The surface that the binder covers on this target, a cold-shock protein from Auritidibacter, is mostly helical, with a short stretch of loop at one edge. It is mixed in character: acidic side chains sit beside a few greasy ones, and arginines and a glutamine line the neighboring helical stretch. The binder is a nanobody, a single antibody domain that makes contact mainly through three loops, CDR1, CDR2 and CDR3. Structures and outcomes alike were computed, with a scoring model judging generated interfaces, and nothing here was measured.

The target sequence: MPTGKVKFYDAEKGFGFIRTDDGQDIHLPSSALPAEVNKVRAGTRVEFGLAESRRGPQALSVQFLEKTPSVVKNTRPHAHDMASVVDDLIRLLDHASTELRKGKYPSSHQAQRIAQVMRRVADDFDA

The starting nanobody sequence: QVQLQESGGGLVQAGGSLRLSCAASGNDVVLLFMGWYRQAPGKEREFVASISLAGGTEYADSVKGRFTISRDNAKNTVYLQMNSLKPEDTAVYYCAVNVRPIKLSRGIADYWGQGTQVTVSS

Computed backbone of the complex, before any changes:
């Protein structure tokens, strides 16, 4: 499958281009991106299929080749709001660390909640 | 999908107290912010109080010192203890929740309850 880097992606207009490793520009429609992805940063490395369209070849079934900060699955939160969530996570983790040093794990419900917040924060930082 | 069920509203004389509850159900997503808004007849809906997952609170100036918000994370339930009630507190009180990192004091909520009437007589 061909590989390349995203040249740009305009989420408002719903299209962009991929610069292939051999130097060609290929149209990147929004339909080629995974369903949850609504923003892609220039320079993101991708593997993709090719499909014919009325306007020439275009990308299909884009897969991201490395974990990069240039992929946004959801709208990135405002920094001040994100800080509030991060502060909550710090407090939750601080308490968990204290109990772990005493040999006590969080309950399964508490552990699940911490894990969900951690995954949400990671996703938003990667955005 | 998160469904919100308020309870605890009613009629109370000025100076009295009420405790509102709101239970969230429907899926296992983390409720980052839970809180309350209210809307008096002829007025816009206004923020009352919110509480974050780890217990950080915000209050509207008009209720500070009289209202106390708390939450039980095991039950996904938020409470509003309303003391020293005034006729001006008469409103429909709405439970509100954000699952996104957006403070409820910004006026935006992902989910709203149907509301519970609080009436404070003089």

Residues were numbered sequentially along each chain, not by an antibody scheme. In the starting model, CDR1 lay near the target's Val85, Arg113 and Gln116. CDR2 reached the target's Asp88, Arg91 and Leu92. CDR3 spanned Pro77, Asp81, Met82, Val85 and Arg120, and included a salt bridge from the binder's Arg106 to the target's Asp81. This was the first working design, the one against which the next change was compared.

The first design carried V99L, in CDR3. It underperformed the working design in silico, so Val99 stayed. Val99 had made a backbone hydrogen bond to the target's Arg120. Leu99 was not placed confidently, so its contacts could not be read. Leucine is bulkier than valine, and the extra size may have been hard to fit here.

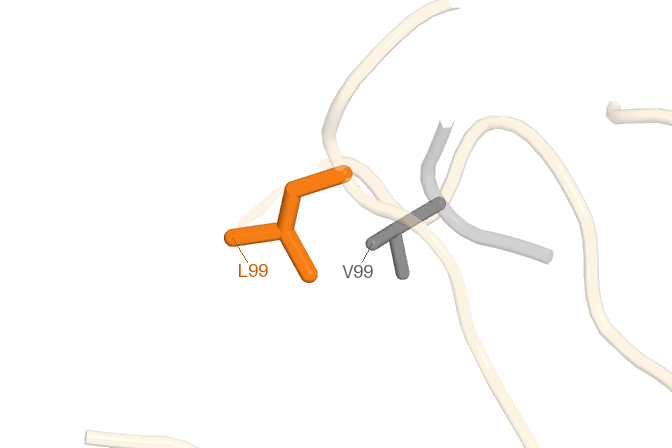
Close-up of V99L, with the old side chain in gray and the new one in orange; target residues would be blue, but none is close enough to be drawn. Only one of the repeated predictions is pictured each time, with dashes for its possible hydrogen bonds; a bond that most other predictions lack is treated as absent in the text.

The next design made the change S52R, in CDR2. It is predicted to be advantageous, and it became the working design. Ser52 had made a hydrogen bond to the target's Asp88. Arg52 formed a salt bridge with that same aspartate and also rested against Ser84. A positive charge facing an acidic residue probably accounts for the gain.

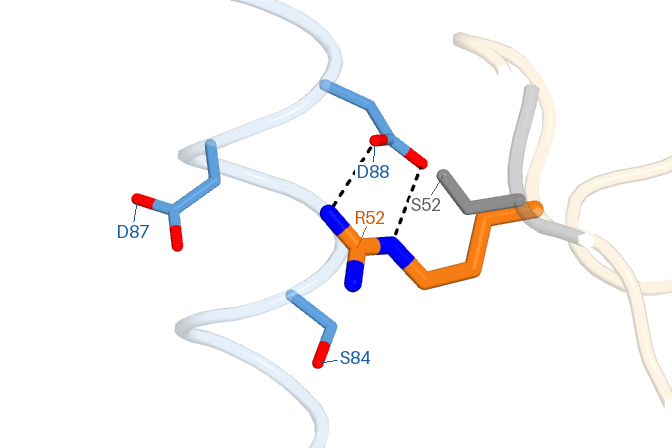
Close-up of S52R near the target's Ser84, Asp87 and Asp88.

The same position was then changed again, by R52I. The predicted effect is strongly negative, and Arg52 was kept. The arginine's salt bridge to the target's Asp88 and its contact with Ser84 had no readable replacement, because Ile52 was not confidently placed. Isoleucine has no charge to offer an aspartate, which likely explains much of the drop.

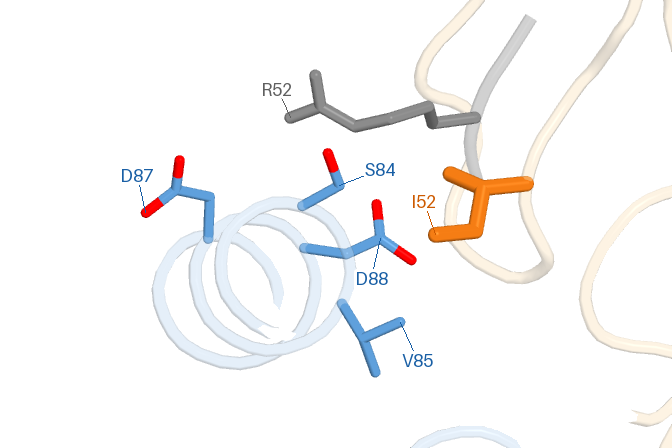
Close-up of R52I near the target's Ser84, Val85, Asp87 and Asp88.

Attention moved to CDR1 with F33R. This change is computed to be highly unfavorable, and the working design was left as it was. Phe33 had sat against the target's Val85. Arg33 instead made a hydrogen bond to Ser84, and the whole pose shifted. Arg52 gained a hydrogen bond to the backbone of Ser84 and Pro101 reached Asp81, but Leu32 left Val85, and Leu53 lost both its backbone hydrogen bond to Asp88 and its contact with Arg113. A charged side chain is probably a poor partner for a greasy valine.

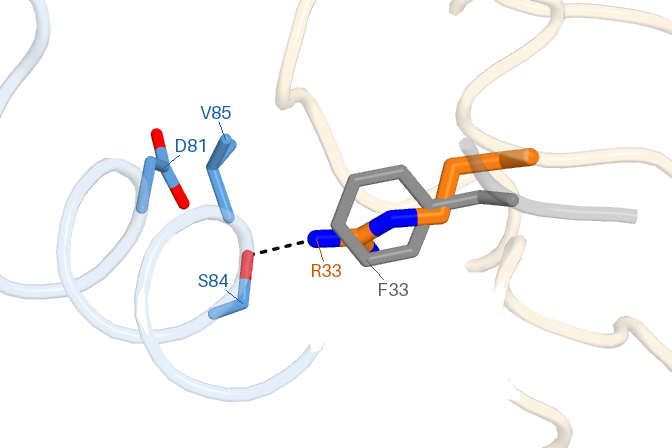
Close-up of F33R near the target's Asp81, Ser84 and Val85.

R100F came next, in CDR3. It underperformed the working design in silico, and Arg100 was retained. Arg100 had only grazed the target's Arg120, whereas Phe100 lay against Lys73 and Pro77. Elsewhere, the binder's Arg106 lost its contact with the target's His78. The new contacts look like a gain on paper, so the contacts alone do not clearly explain the result.

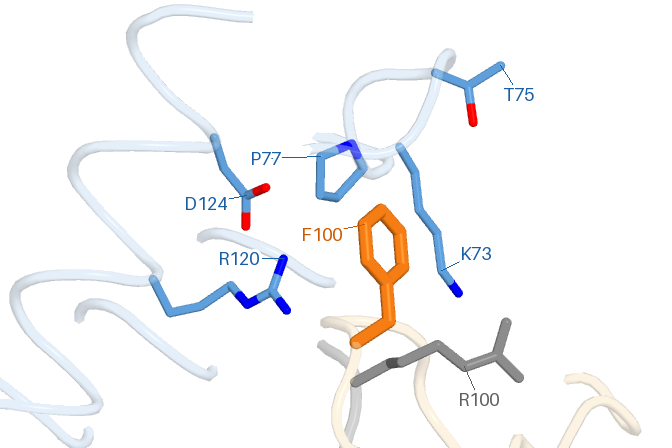
Close-up of R100F near the target's Lys73, Thr75, Pro77, Arg120 and Asp124.

Position 33 was tried again, this time as F33L. The change is predicted to be damaging, and the working design still carried Phe33. Leu33 held no steady contact with the target, where Phe33 had touched Val85. Leu53 also lost its backbone hydrogen bond to Asp88, and Pro101 lost Met82 and Arg120. Leucine is greasy too, so the likelier shortfall is the size and flat, aromatic face of phenylalanine.

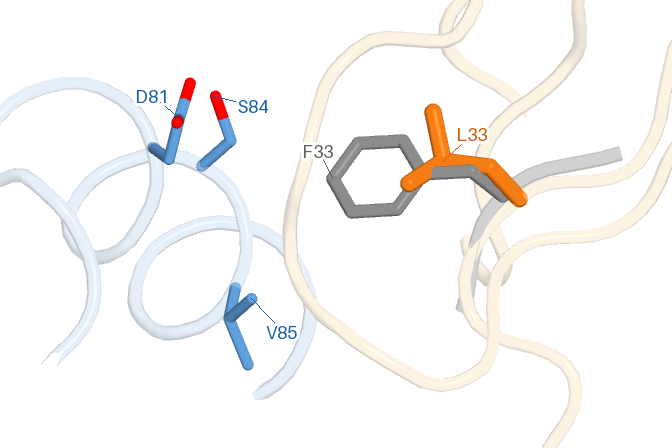
Close-up of F33L near the target's Asp81, Ser84 and Val85.

Two changes then came together: V30W in CDR1 and K103G in CDR3. The pair is computed to be highly unfavorable, and neither change was carried forward. Val30 had rested against the target's Gln116 and Val117, and Lys103 against Asp81. Neither new residue was placed with confidence. Tryptophan may be too large for the site, and glycine gives up a positive charge near an aspartate, but this design cannot say which change did the harm.

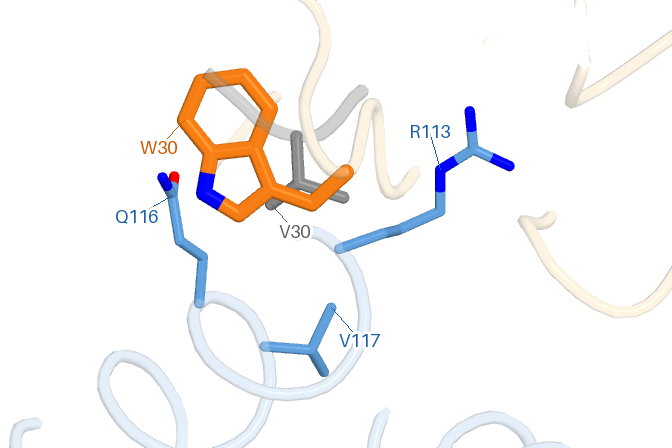
Close-up of V30W, from the design that also carried K103G, near the target's Arg113, Gln116 and Val117.

V30W returned in another pair, now with R106Q in CDR3. The predicted effect is again strongly negative, and the working design did not change. Arg106 had made a salt bridge with the target's Asp81 and a hydrogen bond to His78, and Val30 had kept its contacts with Gln116 and Val117. Neither Trp30 nor Gln106 was placed confidently. Glutamine is uncharged and cannot keep a salt bridge, yet the blame again cannot be divided between the two changes.

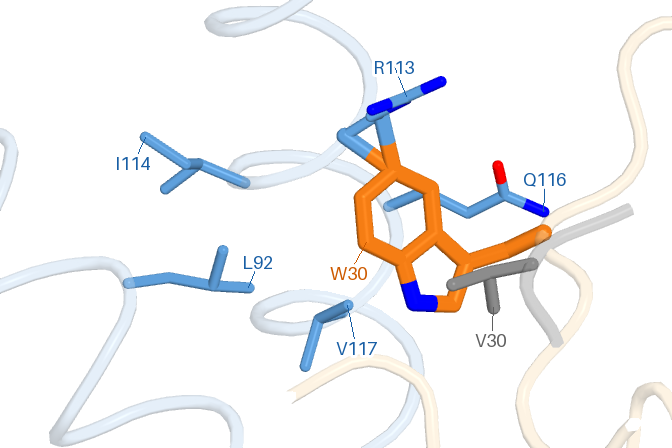
Close-up of V30W, from the design that also carried R106Q, near the target's Leu92, Arg113, Ile114, Gln116 and Val117.

In CDR2, A54M was tried. It outperforms its predecessor in silico, and Met54 joined Arg52 in the working design. Ala54 had touched the target's Asp88 and Arg91. Met54 kept both, added Leu92, and made a backbone hydrogen bond to Arg91, while the neighboring Leu53 gave up its own contact with Leu92. The longer, greasy methionine probably covers more of this surface than alanine could.

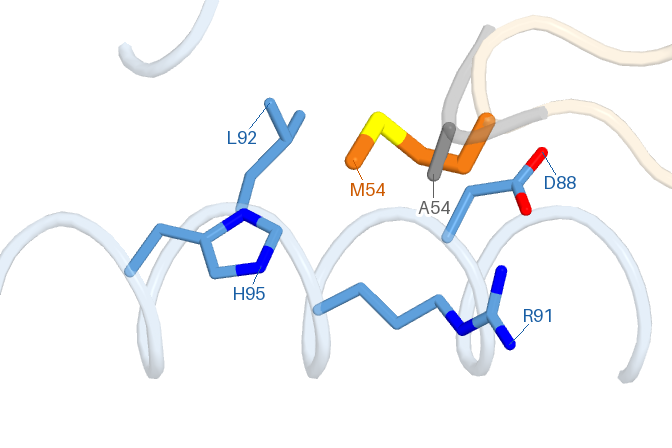
Close-up of A54M near the target's Asp88, Arg91, Leu92 and His95.

V29S, in CDR1, followed. It is predicted to be tolerated, with essentially no change, so the working design kept Val29. Both the old valine and the new serine only brushed the target's Gln116. A residue at the margin of the interface probably has little influence on it.

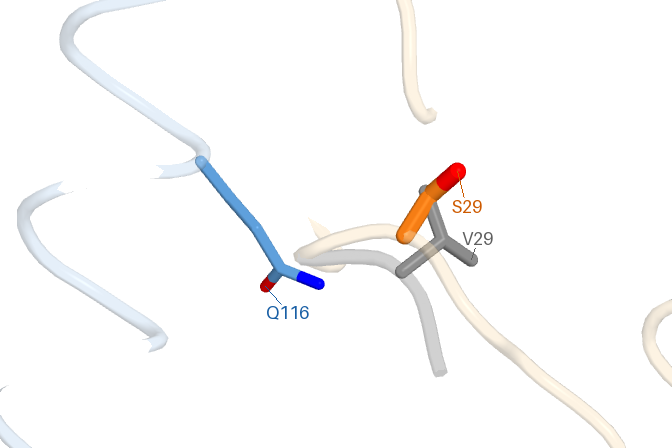
Close-up of V29S near the target's Gln116.

P101Y tested a much larger residue in CDR3. The change is predicted to be severely damaging, and Pro101 stayed. That proline had nestled among the target's Pro77, Met82, Val85, Arg120 and Asp124, while Tyr101 found no reliable placement. The likely problem is bulk, in a spot already closely surrounded.

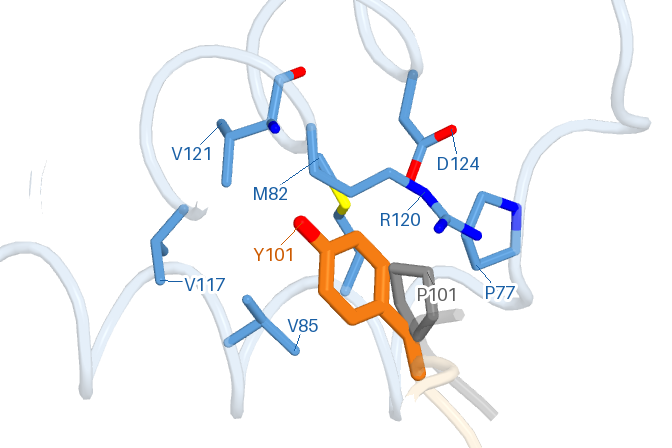
Close-up of P101Y near the target's Pro77, Met82, Val85, Val117, Arg120, Val121 and Asp124.

Position 29 was revisited with V29Y. The predicted effect is neutral, and the working design again kept Val29. Tyr29, despite its size and aromatic ring, touched the target's Gln116 as lightly as valine had. With serine and tyrosine scoring alike, the position appears to be largely indifferent to its side chain.

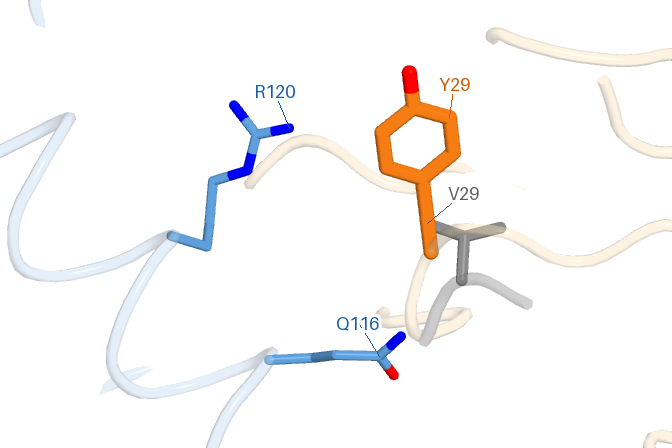
Close-up of V29Y near the target's Gln116 and Arg120.

Another residue was tried at position 101, by P101M. It is computed to be neutral, about level with the working design, which was left unchanged. Met101 kept every target contact that Pro101 had made and added Val121. A flexible, greasy side chain can evidently be modelled here, though the extra contact brought no predicted gain.

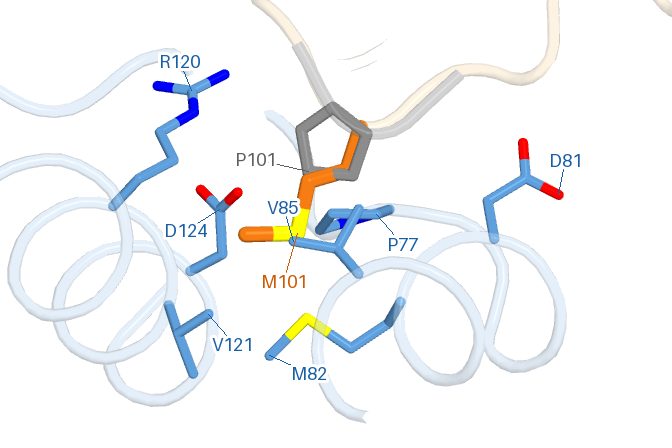
Close-up of P101M near the target's Pro77, Asp81, Met82, Val85, Arg120, Val121 and Asp124.

The next design paired D28Y in CDR1 with V99E in CDR3. Together they are predicted to be damaging, and both were dropped. Asp28 had made a backbone hydrogen bond to the target's Gln116, and Tyr28 held no steady contact. Val30 lost its backbone hydrogen bond to Gln116 as well, although Val29 moved against that residue. Glu99 only skimmed Arg120, as Val99 had, so its opposite charge won no visible contact. The lost hydrogen bonds may matter, but the two changes were not separated.

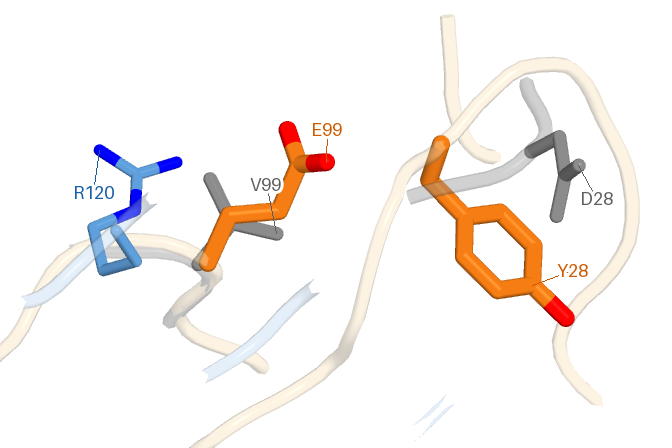
Close-up of D28Y and V99E near the target's Arg120, with the old binder laid onto the new pose.

P101G went the other way in size. It is computed to be highly unfavorable, and Pro101 remained. Gly101 came only loosely near the target's Pro77, Asp81, Met82, Val85 and Asp124, where proline had made firm contact. With no side chain, glycine probably leaves this greasy patch poorly filled.

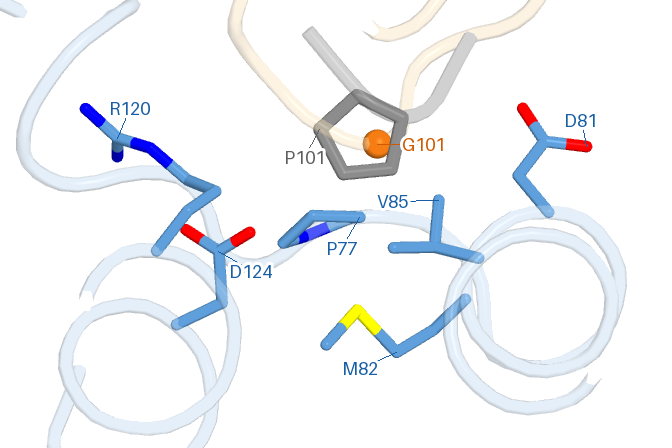
Close-up of P101G near the target's Pro77, Asp81, Met82, Val85, Arg120 and Asp124.

Two changes were then made at once, V30I in CDR1 and P101V in CDR3. The pair is predicted to be advantageous, and both entered the working design. Ile30 kept its contacts with the target's Gln116 and Val117 and added Arg113, though the backbone hydrogen bond to Gln116 disappeared. Val101 held Pro77, Met82, Val85 and Arg120, and exchanged Asp124 for Asp81. Both new side chains are compact and greasy, which seems to suit these spots, but the gain belongs to the pair and cannot be assigned to either one.

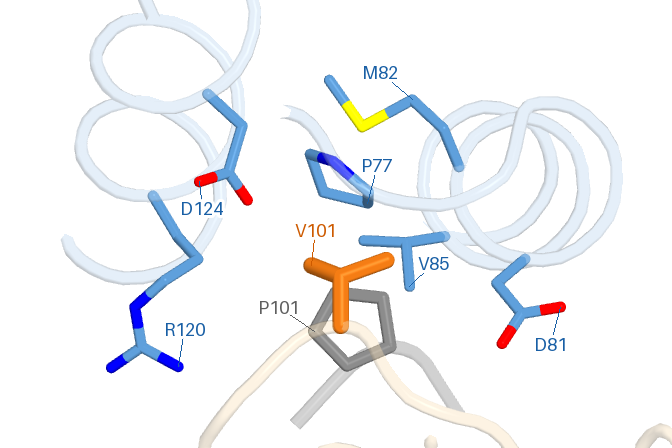
Close-up of P101V, from the design that also carried V30I, near the target's Pro77, Asp81, Met82, Val85, Arg120 and Asp124.

I102P, also in CDR3, was made next. The predicted effect is strongly negative, and Ile102 was kept. Ile102 had hardly met the target, just grazing Asp81, and Pro102 was not placed confidently. Since so little direct contact was at stake, the likelier cause is proline's rigid ring, which restricts the shapes a loop can take.

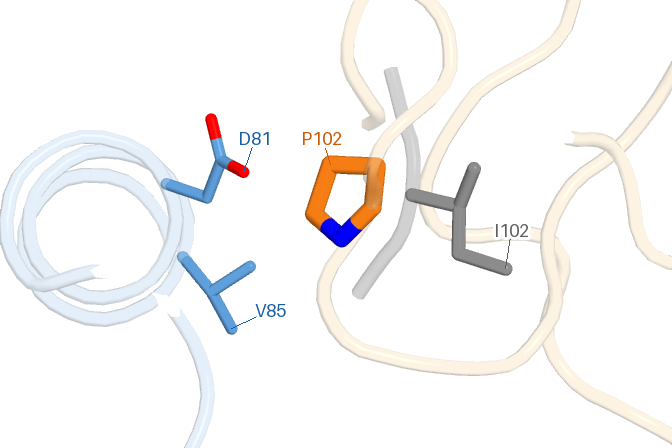
Close-up of I102P near the target's Asp81 and Val85.

That was the last design, so the overall best was the working design with S52R, A54M, V30I and P101V. It is predicted to be far better than the starting nanobody, though its modelled interface is only moderately confident.

The best nanobody sequence: QVQLQESGGGLVQAGGSLRLSCAASGNDVILLFMGWYRQAPGKEREFVASIRLMGGTEYADSVKGRFTISRDNAKNTVYLQMNSLKPEDTAVYYCAVNVRVIKLSRGIADYWGQGTQVTVSS

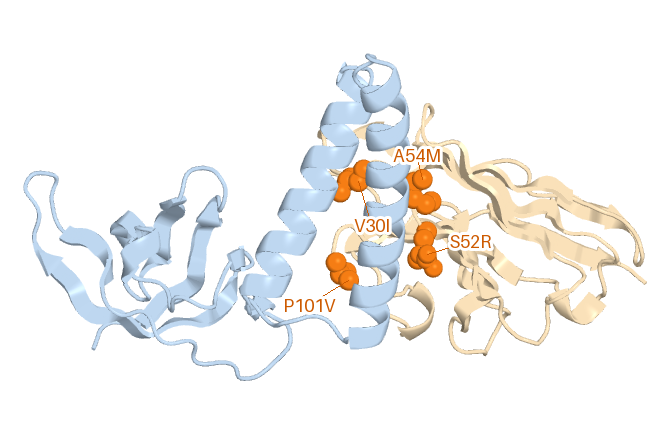
The whole final complex, with the target in pale blue, the binder in pale orange, and the side chains that differ from the start as orange spheres.

What the predictions favor on this target is a binder that answers its acidic residues with positive charge and its greasy patches with side chains of fitting size. At position 52, arginine facing the target's Asp88 is preferred over serine, and far over isoleucine. At 54, methionine reaching Leu92 is preferred over alanine. Position 33 calls for phenylalanine against Val85; both arginine and the smaller leucine scored worse.

Position 101 sits amid Pro77, Met82, Val85 and Arg120 and wants a mid-sized, greasy residue. Proline and methionine scored alike, valine did well alongside V30I, and glycine and tyrosine are best avoided. At position 30, isoleucine came with a gain and tryptophan with large losses, but always in company, so a preference for a compact side chain is only suggested. Arg106 and Lys103, both near Asp81, look worth keeping on grounds of charge, though neither was tested alone.

Some positions need care without being major contacts. Proline at 102 is best avoided, as are leucine at 99 and phenylalanine at 100, even where the contacts give no full reason. Position 29 appears free to vary.